# Nanobody design review: an archaeal MIP18 family-like domain-containing protein

Target sequence: MSMRQKRLQRRVLNVIRGWNDAHGTPLQNLIEGMEISDDATLTLHVCPSRPHCPCCLYDLQNLRENLLNTKGVERVQLEIVGIPDASRWTRTLNEE

Starting nanobody: QLQLVESGGGLVQAGGSLRLSCTASGRIDLMGWFRQGPGKEREFVASISRSGDSTYYADSVKGRFTISRDNAKNTLYLQMNSLKSEDTAVYYCAKIIDIPGTPEPYSPELVSVWGKGTRVTVSS

The two are predicted to dock like this:
Amino acid sequence: MSMRQKRLQRRVLNVIRGWNDAHGTPLQNLIEGMEISDDATLTLHVCPSRPHCPCCLYDLQNLRENLLNTKGVERVQLEIVGIPDASRWTRTLNEE
Amino acid sequence: QLQLVESGGGLVQAGGSLRLSCTASGRIDLMGWFRQGPGKEREFVASISRSGDSTYYADSVKGRFTISRDNAKNTLYLQMNSLKSEDTAVYYCAKIIDIPGTPEPYSPELVSVWGKGTRVTVSS
């Protein structure tokens, strides 16, 4: 991992730690993995705790927008995992 | 909300064995154990991938501790053999954020969810 990627990783983790869902649970609790590519694309692998709750979708959308505004992040992809409707969530969350 | 609950801690004599368990309320890919000894910082002990194919141990516990998991039960285990007084600590189950290219031992900063901890005391 390059020095630039390490600095970006730390910045991203700090942003994520600042976010809670509507129930007060830190959003970092939902993250399984993180990848940062050379072109500054951030991919988060996320397992929602409440797959049927519209608030969880909204919270993740707001997180994605804040990460897009983070210095050094050019693109953000949320890959939903571990729930039956993962493909639909992934498409919805990554709409432009 | 994802919860991690440890059990199996207790008082044991040096040279003895103890098995810790951690039950997760949901799916976790990369899991591990950390520990915090008296007056010390929380340190990495062992980690295991979801498949169980990739395990890693801190040098201080290699050959004495074995990490394993049962995905059908969402349960993580730590078999601790040949215990020493320096193994005295509160042991924490952890969900670790998987970041490719990040070397082990994992920093506590990579932990997204901590368990409540279980105390292990090794008497001489």
């Amino acid at each position: 991992m390059s020095m630039r990627q390490k600095r970006l990783q730390r910045r991203v983790l700090n942003v994520i730690r600042g976010w809670n869902d509507a129930h007060g649970t830190p959003l970092q609790n939902l993250i399984e993995g993180m990848e940062i590519s050379d072109d500054a694309t951030l991919t988060l692998h996320v397992c929602p705790s409440r797959p049927h709750c519209p608030c969880c979708l909204y919270d993740l959308q707001n997180l994605r927008e804040n990460l897009l505004n983070t210095k050094g992040v050019e693109r953000v992809q949320l890959e939903i995992v571990g729930i039956p409707d993962a493909s639909r969530w992934t498409r919805t969350l990554n709409e432009e | 909300q994802l919860q991690l609950v440890e059990s199996g801690g207790g008082l044991v004599q040096a040279g003895g064995s103890l098995r810790l368990s951690c039950t997760a309320s949901g799916r976790i890919d990369l899991m591990g154990w950390f520990r915090q000894g008296p007056g010390k910082e929380r340190e990495f002990v062992a980690s295991i991938s979801r498949s169980g194919d990739s395990t890693y141990y801190a040098d201080s516990v290699k050959g004495r501790f074995t990490i394993s998991r049962d995905n059908a039960k969402n349960t993580l285990y730590l078999q601790m053999n040949s215990l020493k007084s320096e193994d005295t600590a509160v042991y924490y189950c952890a969900k670790i954020i998987d970041i490719p290219g990040t070397p082990e031992p994992y920093s506590p900063e990579l932990v997204s969810v901590w368990g409540k901890g279980t105390r292990v005391t090794v008497s001489s």

The site on this MIP18 family-like protein centred on a strand, E32 to E35, with I31 just before it and Q9, R17, Q28 and N29 on nearby helices. The binder met it mainly through two loops, CDR1 and CDR3. Numbering is sequential along each chain, with no antibody scheme.

All structures were modelled, and all effects on binding were predicted from them rather than measured.

## Round 1: R27Y/D29F/I99L

In CDR1, R27 rested on target G82, and D29 made a backbone hydrogen bond to target E32. In CDR3, I99 lay against target Q9 and M34. Together, the edits likely made the binder far looser than the starting design. No reliable complex emerged, so no single edit could be blamed.

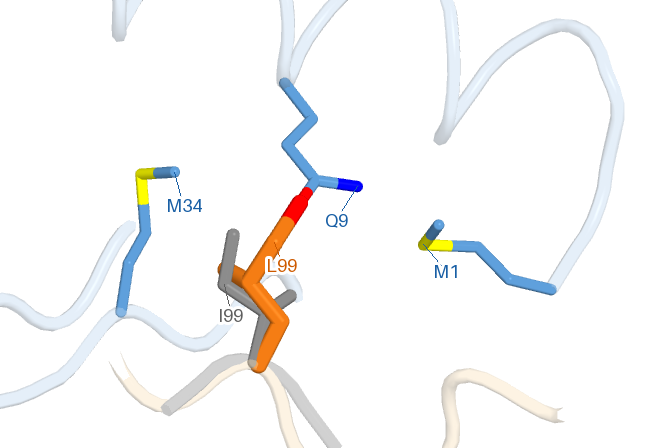
I99L with target M1, Q9 and M34 (old side chain gray, new one orange, target residues blue). Dashes in these pictures mark polar contacts in a single prediction; the text goes by what most predictions agree on, which may be fewer bonds.

## Round 2: I97F

Binder I97, in CDR3, sat against target I31 and G33. The variant was predicted to be a much worse binder than the current lead. Its placement was uncertain; an aromatic ring may be too bulky so close to the strand.

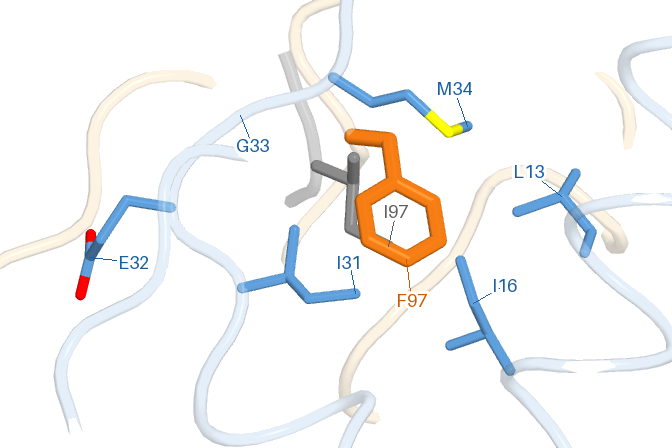
I97F with target L13, I16 and I31 to M34.

## Round 3: I97V

This edit shortened the same isoleucine over target I31 and G33. Modelling suggested that the binder lost much of its affinity. No dependable pose was found. Since larger and smaller residues both failed, the position probably needs a close fit.

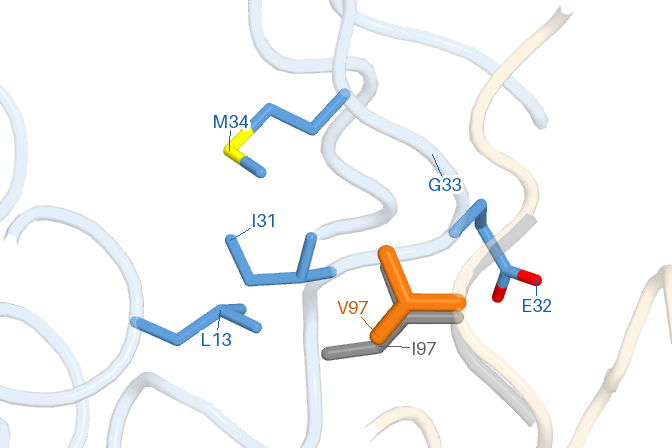
I97V with target L13 and I31 to M34.

## Round 4: D29E/I97L/D98N

Binder D29 lay near the like charge of target E32, I97 covered target I31 and G33, and D98 paired backbones with target E32 and M34. In the model, the variant looked far worse than the current lead. It could not be placed reliably. Leucine's different branching may have spoiled the fit, but that edit was not isolated.

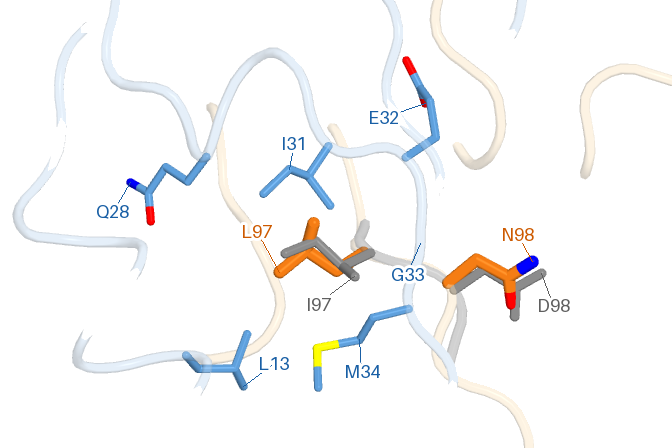
I97L/D98N with target L13, Q28 and I31 to M34.

## Round 5: I28T

Binder I28, in CDR1, only grazed target E32. Predicted binding stayed about level, and the edit was not kept. T28 had no lasting contact. The salt bridge to target E32 passed from binder K95 to R27, binder D29 lost its backbone hydrogen bond, and binder V111 gained one to target Q28. These changes may have cancelled out.

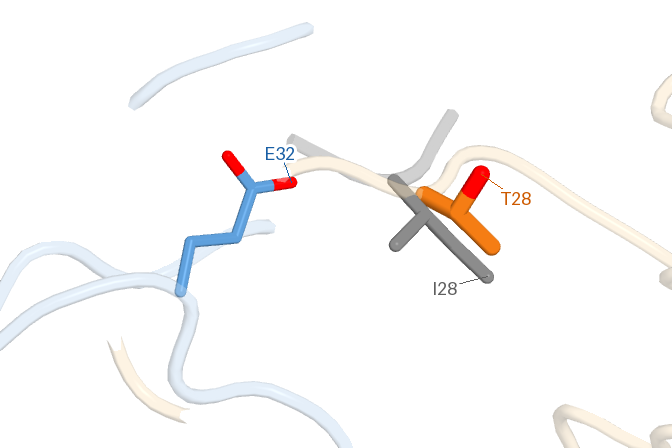
I28T with target E32.

## Round 6: K95Y

At the base of CDR3, K95 formed a salt bridge with target E32 and hydrogen-bonded to the target backbone at N29 and I31. K95Y likely made the binder looser than the current lead. The pose was unresolved; losing a positive charge beside the glutamate is a plausible cause.

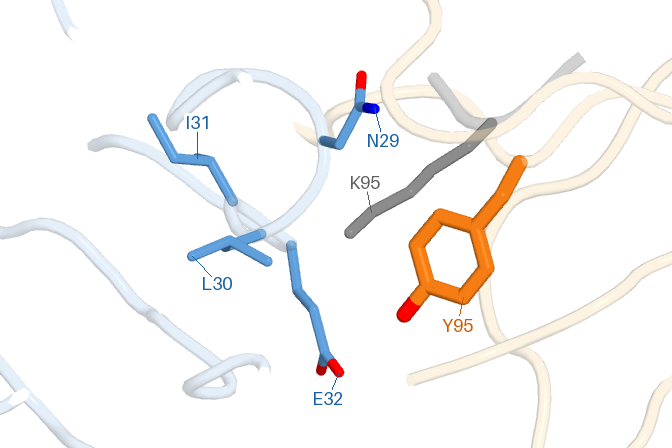
K95Y with target N29 to E32.

## Round 7: D98G

Binder D98 held target E32 and M34 through backbone hydrogen bonds. The variant was computed to be a worse binder than the current lead. No clear binding mode appeared. Glycine can make the same bonds, but its flexibility may have unsettled the pairing.

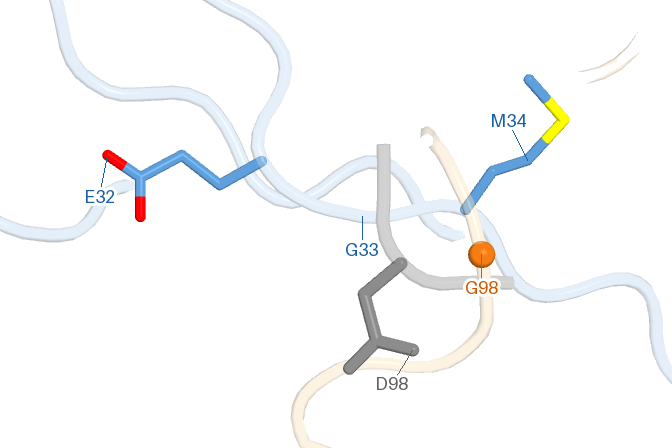
D98G with target E32, G33 and M34.

## Round 8: I99Y

Binder I99 was tucked against target Q9 and M34. Modelling suggested a large loss of affinity with tyrosine. The complex was poorly defined, perhaps because the ring did not fit a space suited to an aliphatic side chain.

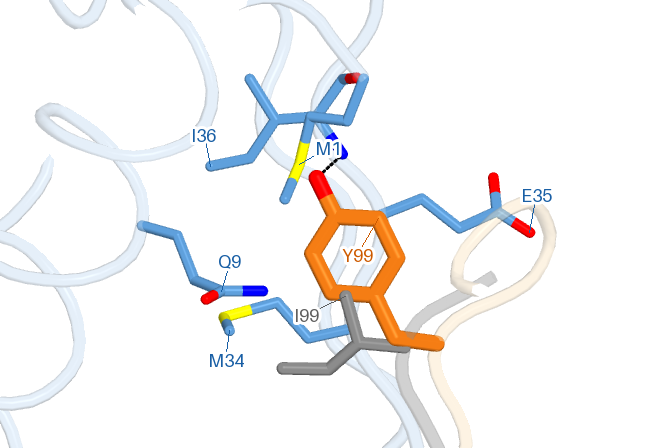
I99Y with target M1, Q9 and M34 to I36.

## Round 9: D29N/I99L/P100I

Binder D29 faced target E32, I99 touched target Q9 and M34, and P100 leaned on target E35. The modelled variant looked like a better binder and became the current lead.

I100 contacted target G33, M34 and H45 and hydrogen-bonded backbone to backbone with M34. L99 retained target Q9, binder N29 merely brushed target E32, and binder E109 reached target L13. Replacing proline frees a backbone NH, which probably extended the strand pairing, while asparagine removed a likely charge repulsion. Their contributions were not separated.

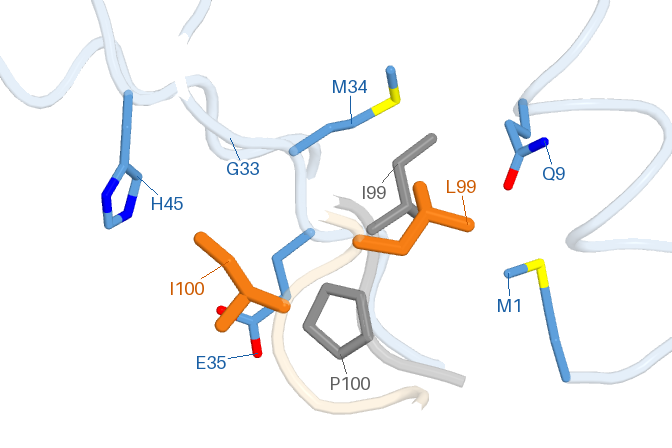
I99L/P100I with target M1, Q9, G33 to E35 and H45.

## Round 10: Y106P

Binder Y106, midway along CDR3, had no persistent target contact. With proline there, predicted binding rose, and the edit was kept. P106 made no steady contact either, so contacts did not explain the gain; proline may have stiffened the loop.

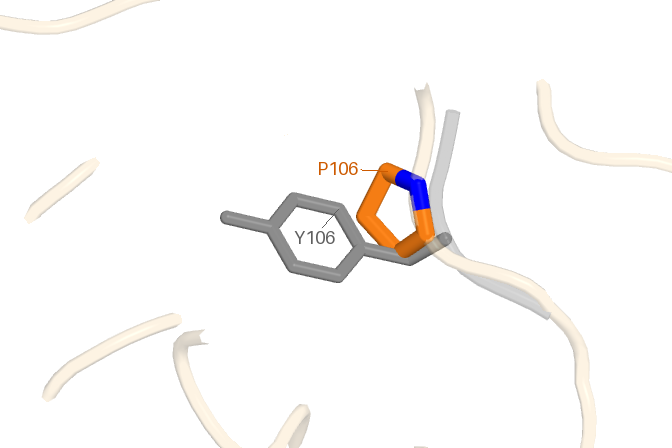
Y106P, with no target residue close enough to draw.

## Round 11: I28T

In the current lead, I28 had no regular contact with the target. I28T likely made the binder tighter and was carried forward. T28 stayed off the interface, but binder R27 settled against target E32 and C47, and binder N29 hydrogen-bonded to the E32 backbone. Binder K95 lost its bond to target I31. The benefit seemed indirect and, given round 5, dependent on the intervening edits.

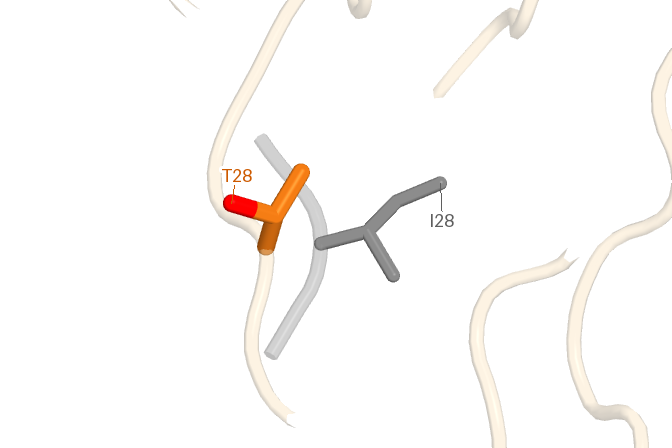
I28T, with no target residue close enough to draw.

## Round 12: N29F/K95N/S112Q

Binder N29 bonded to the backbone of target E32, while binder K95 and S112 lightly touched the target between Q28 and E32. The variant was predicted to bind far worse than the current lead.

F29 lay on target I31 and E32 without the hydrogen bond, N95 disengaged, and Q112 bonded to the target backbone at Q28 and N29. Binder R27 and V113 lost packing against target E32 and N29, respectively. The losses around E32 probably outweighed the new bonds.

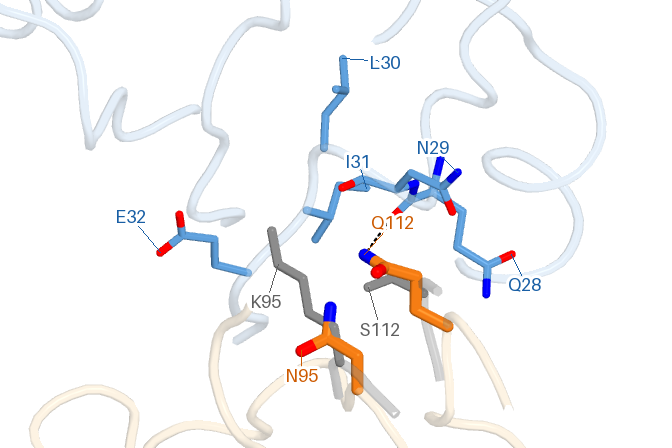
K95N/S112Q with target Q28 to E32.

## Round 13: E109D

Binder E109, in CDR3, met a target helix through a hydrogen bond to Q9, a salt bridge with R10 and packing against L13. Modelling suggested that the binder roughly retained its affinity, and the edit was not adopted. The shorter D109 made only a backbone hydrogen bond to target R17, so the glutamate's contacts may have contributed little.

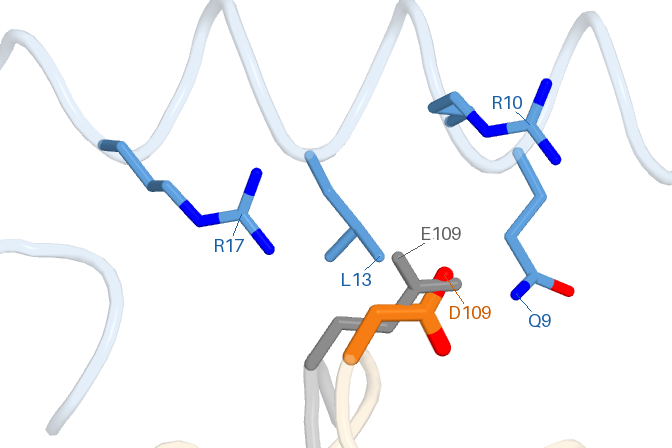
E109D with target Q9, R10, L13 and R17.

## Round 14: D98M

Binder D98 still paired with the backbone of target E32 and M34. In the model, the variant looked like a worse binder than the current lead. M98 preserved that pairing, leaving the loss unexplained by contacts.

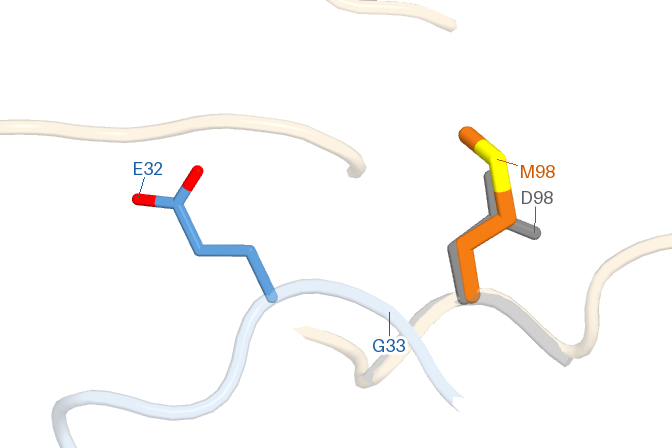
D98M with target E32 and G33.

## Round 15: R27L/L110P/S112Y

Binder R27 formed a salt bridge with target E32 and touched target C47. In CDR3, L110 skimmed target Q9 and L13, and S112 skimmed target Q28, N29 and I31. Predicted binding dropped sharply.

The binder shifted: L27 disengaged, P110 remained marginal, and Y112 met target I31 and M34. Binder N29 and D98 lost their hydrogen bonds to target E32, and I97 moved from target I31 to L13. The edits together appeared to disturb the strand pairing.

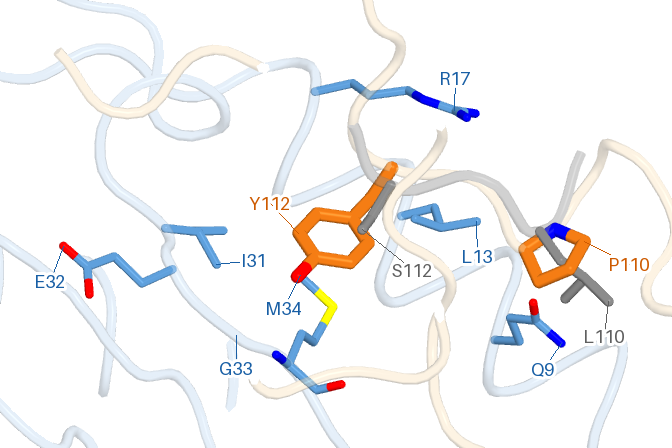
L110P/S112Y with target Q9, L13, R17 and I31 to M34, the old binder laid onto the new pose.

## Round 16: L30D/D98R/P103D

Binder L30 in CDR1 and P103 in CDR3 had no stable target contacts, while D98 paired with target E32 and M34. The variant was predicted to be a better binder and became the current lead. R98 kept the backbone bonds, and neither aspartate engaged the target, so contacts did not account for the gain. Arginine may suit the acidic strand, but no edit was isolated.

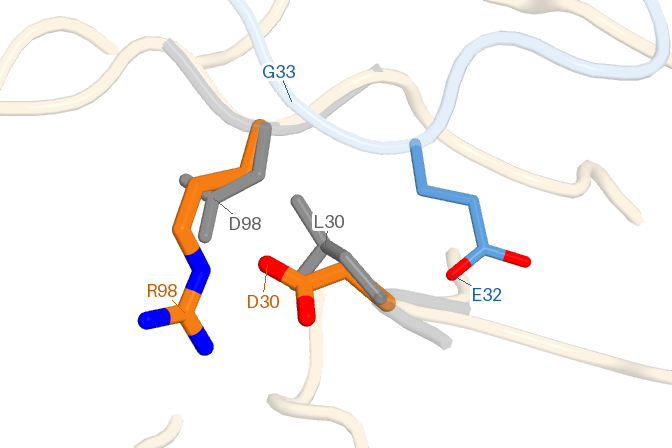
L30D/D98R with target E32 and G33.

## Round 17: R27L

Binder R27 lay against target C47 and E32, forming a salt bridge with the latter. R27L alone likely made the binder far looser than the current lead. L27 lost these contacts, binder N29 switched its hydrogen bond from target E32 to I31, and binder S112 gained a backbone bond to target Q28. Arginine's charge and reach probably anchored CDR1.

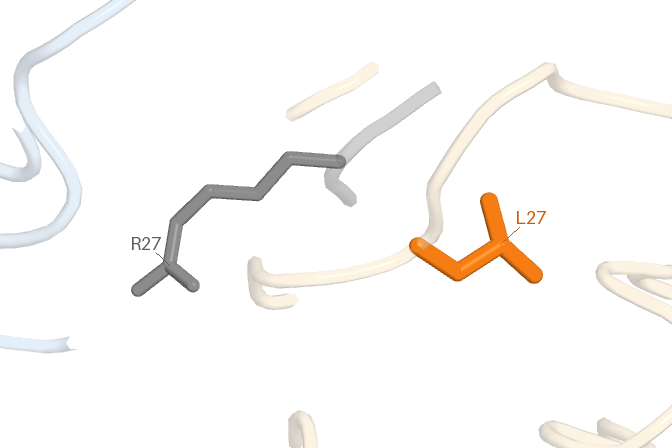
R27L, the old binder laid onto the new pose, with no target residue close enough to draw.

## Combined edits: I28T/D29N/L30D/D98R/I99L/P100I/P103D/Y106P

The best design came from round 16: QLQLVESGGGLVQAGGSLRLSCTASGRTNDMGWFRQGPGKEREFVASISRSGDSTYYADSVKGRFTISRDNAKNTLYLQMNSLKSEDTAVYYCAKIIRLIGTDEPPSPELVSVWGKGTRVTVSS

It carried the edits of rounds 9, 10, 11 and 16 and was predicted to bind far better than the start. Its confidently modelled interface also included salt bridges from binder R50 to target E32 and from binder E104 to target K6.

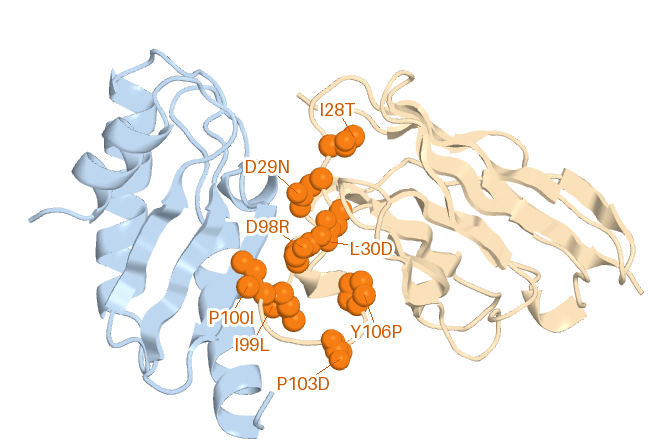
The final complex, with the target pale blue, the binder pale orange and the changed side chains as orange spheres.

## What this target wants

The predictions favor a CDR3 that pairs with the target's E32 to M34 strand through the backbone of binder positions 98 and 100. Around that pairing, they favor isoleucine at 97 and aliphatic side chains at 99 and 100. Position 98 accommodated aspartate or, alongside other edits, arginine.

They also favor positive and polar partners for target E32, above all binder R27, supported by R50 and N29. The helix contacts of binder E109 seemed less critical, while binder T28 and P106 helped without steadily touching the target.

The modelled results argue against aromatics at binder 97 or 99, valine at 97, glycine or methionine at 98, tyrosine at 95 and leucine at 27. Phenylalanine at 29 is also suspect, although it was tried only in combination.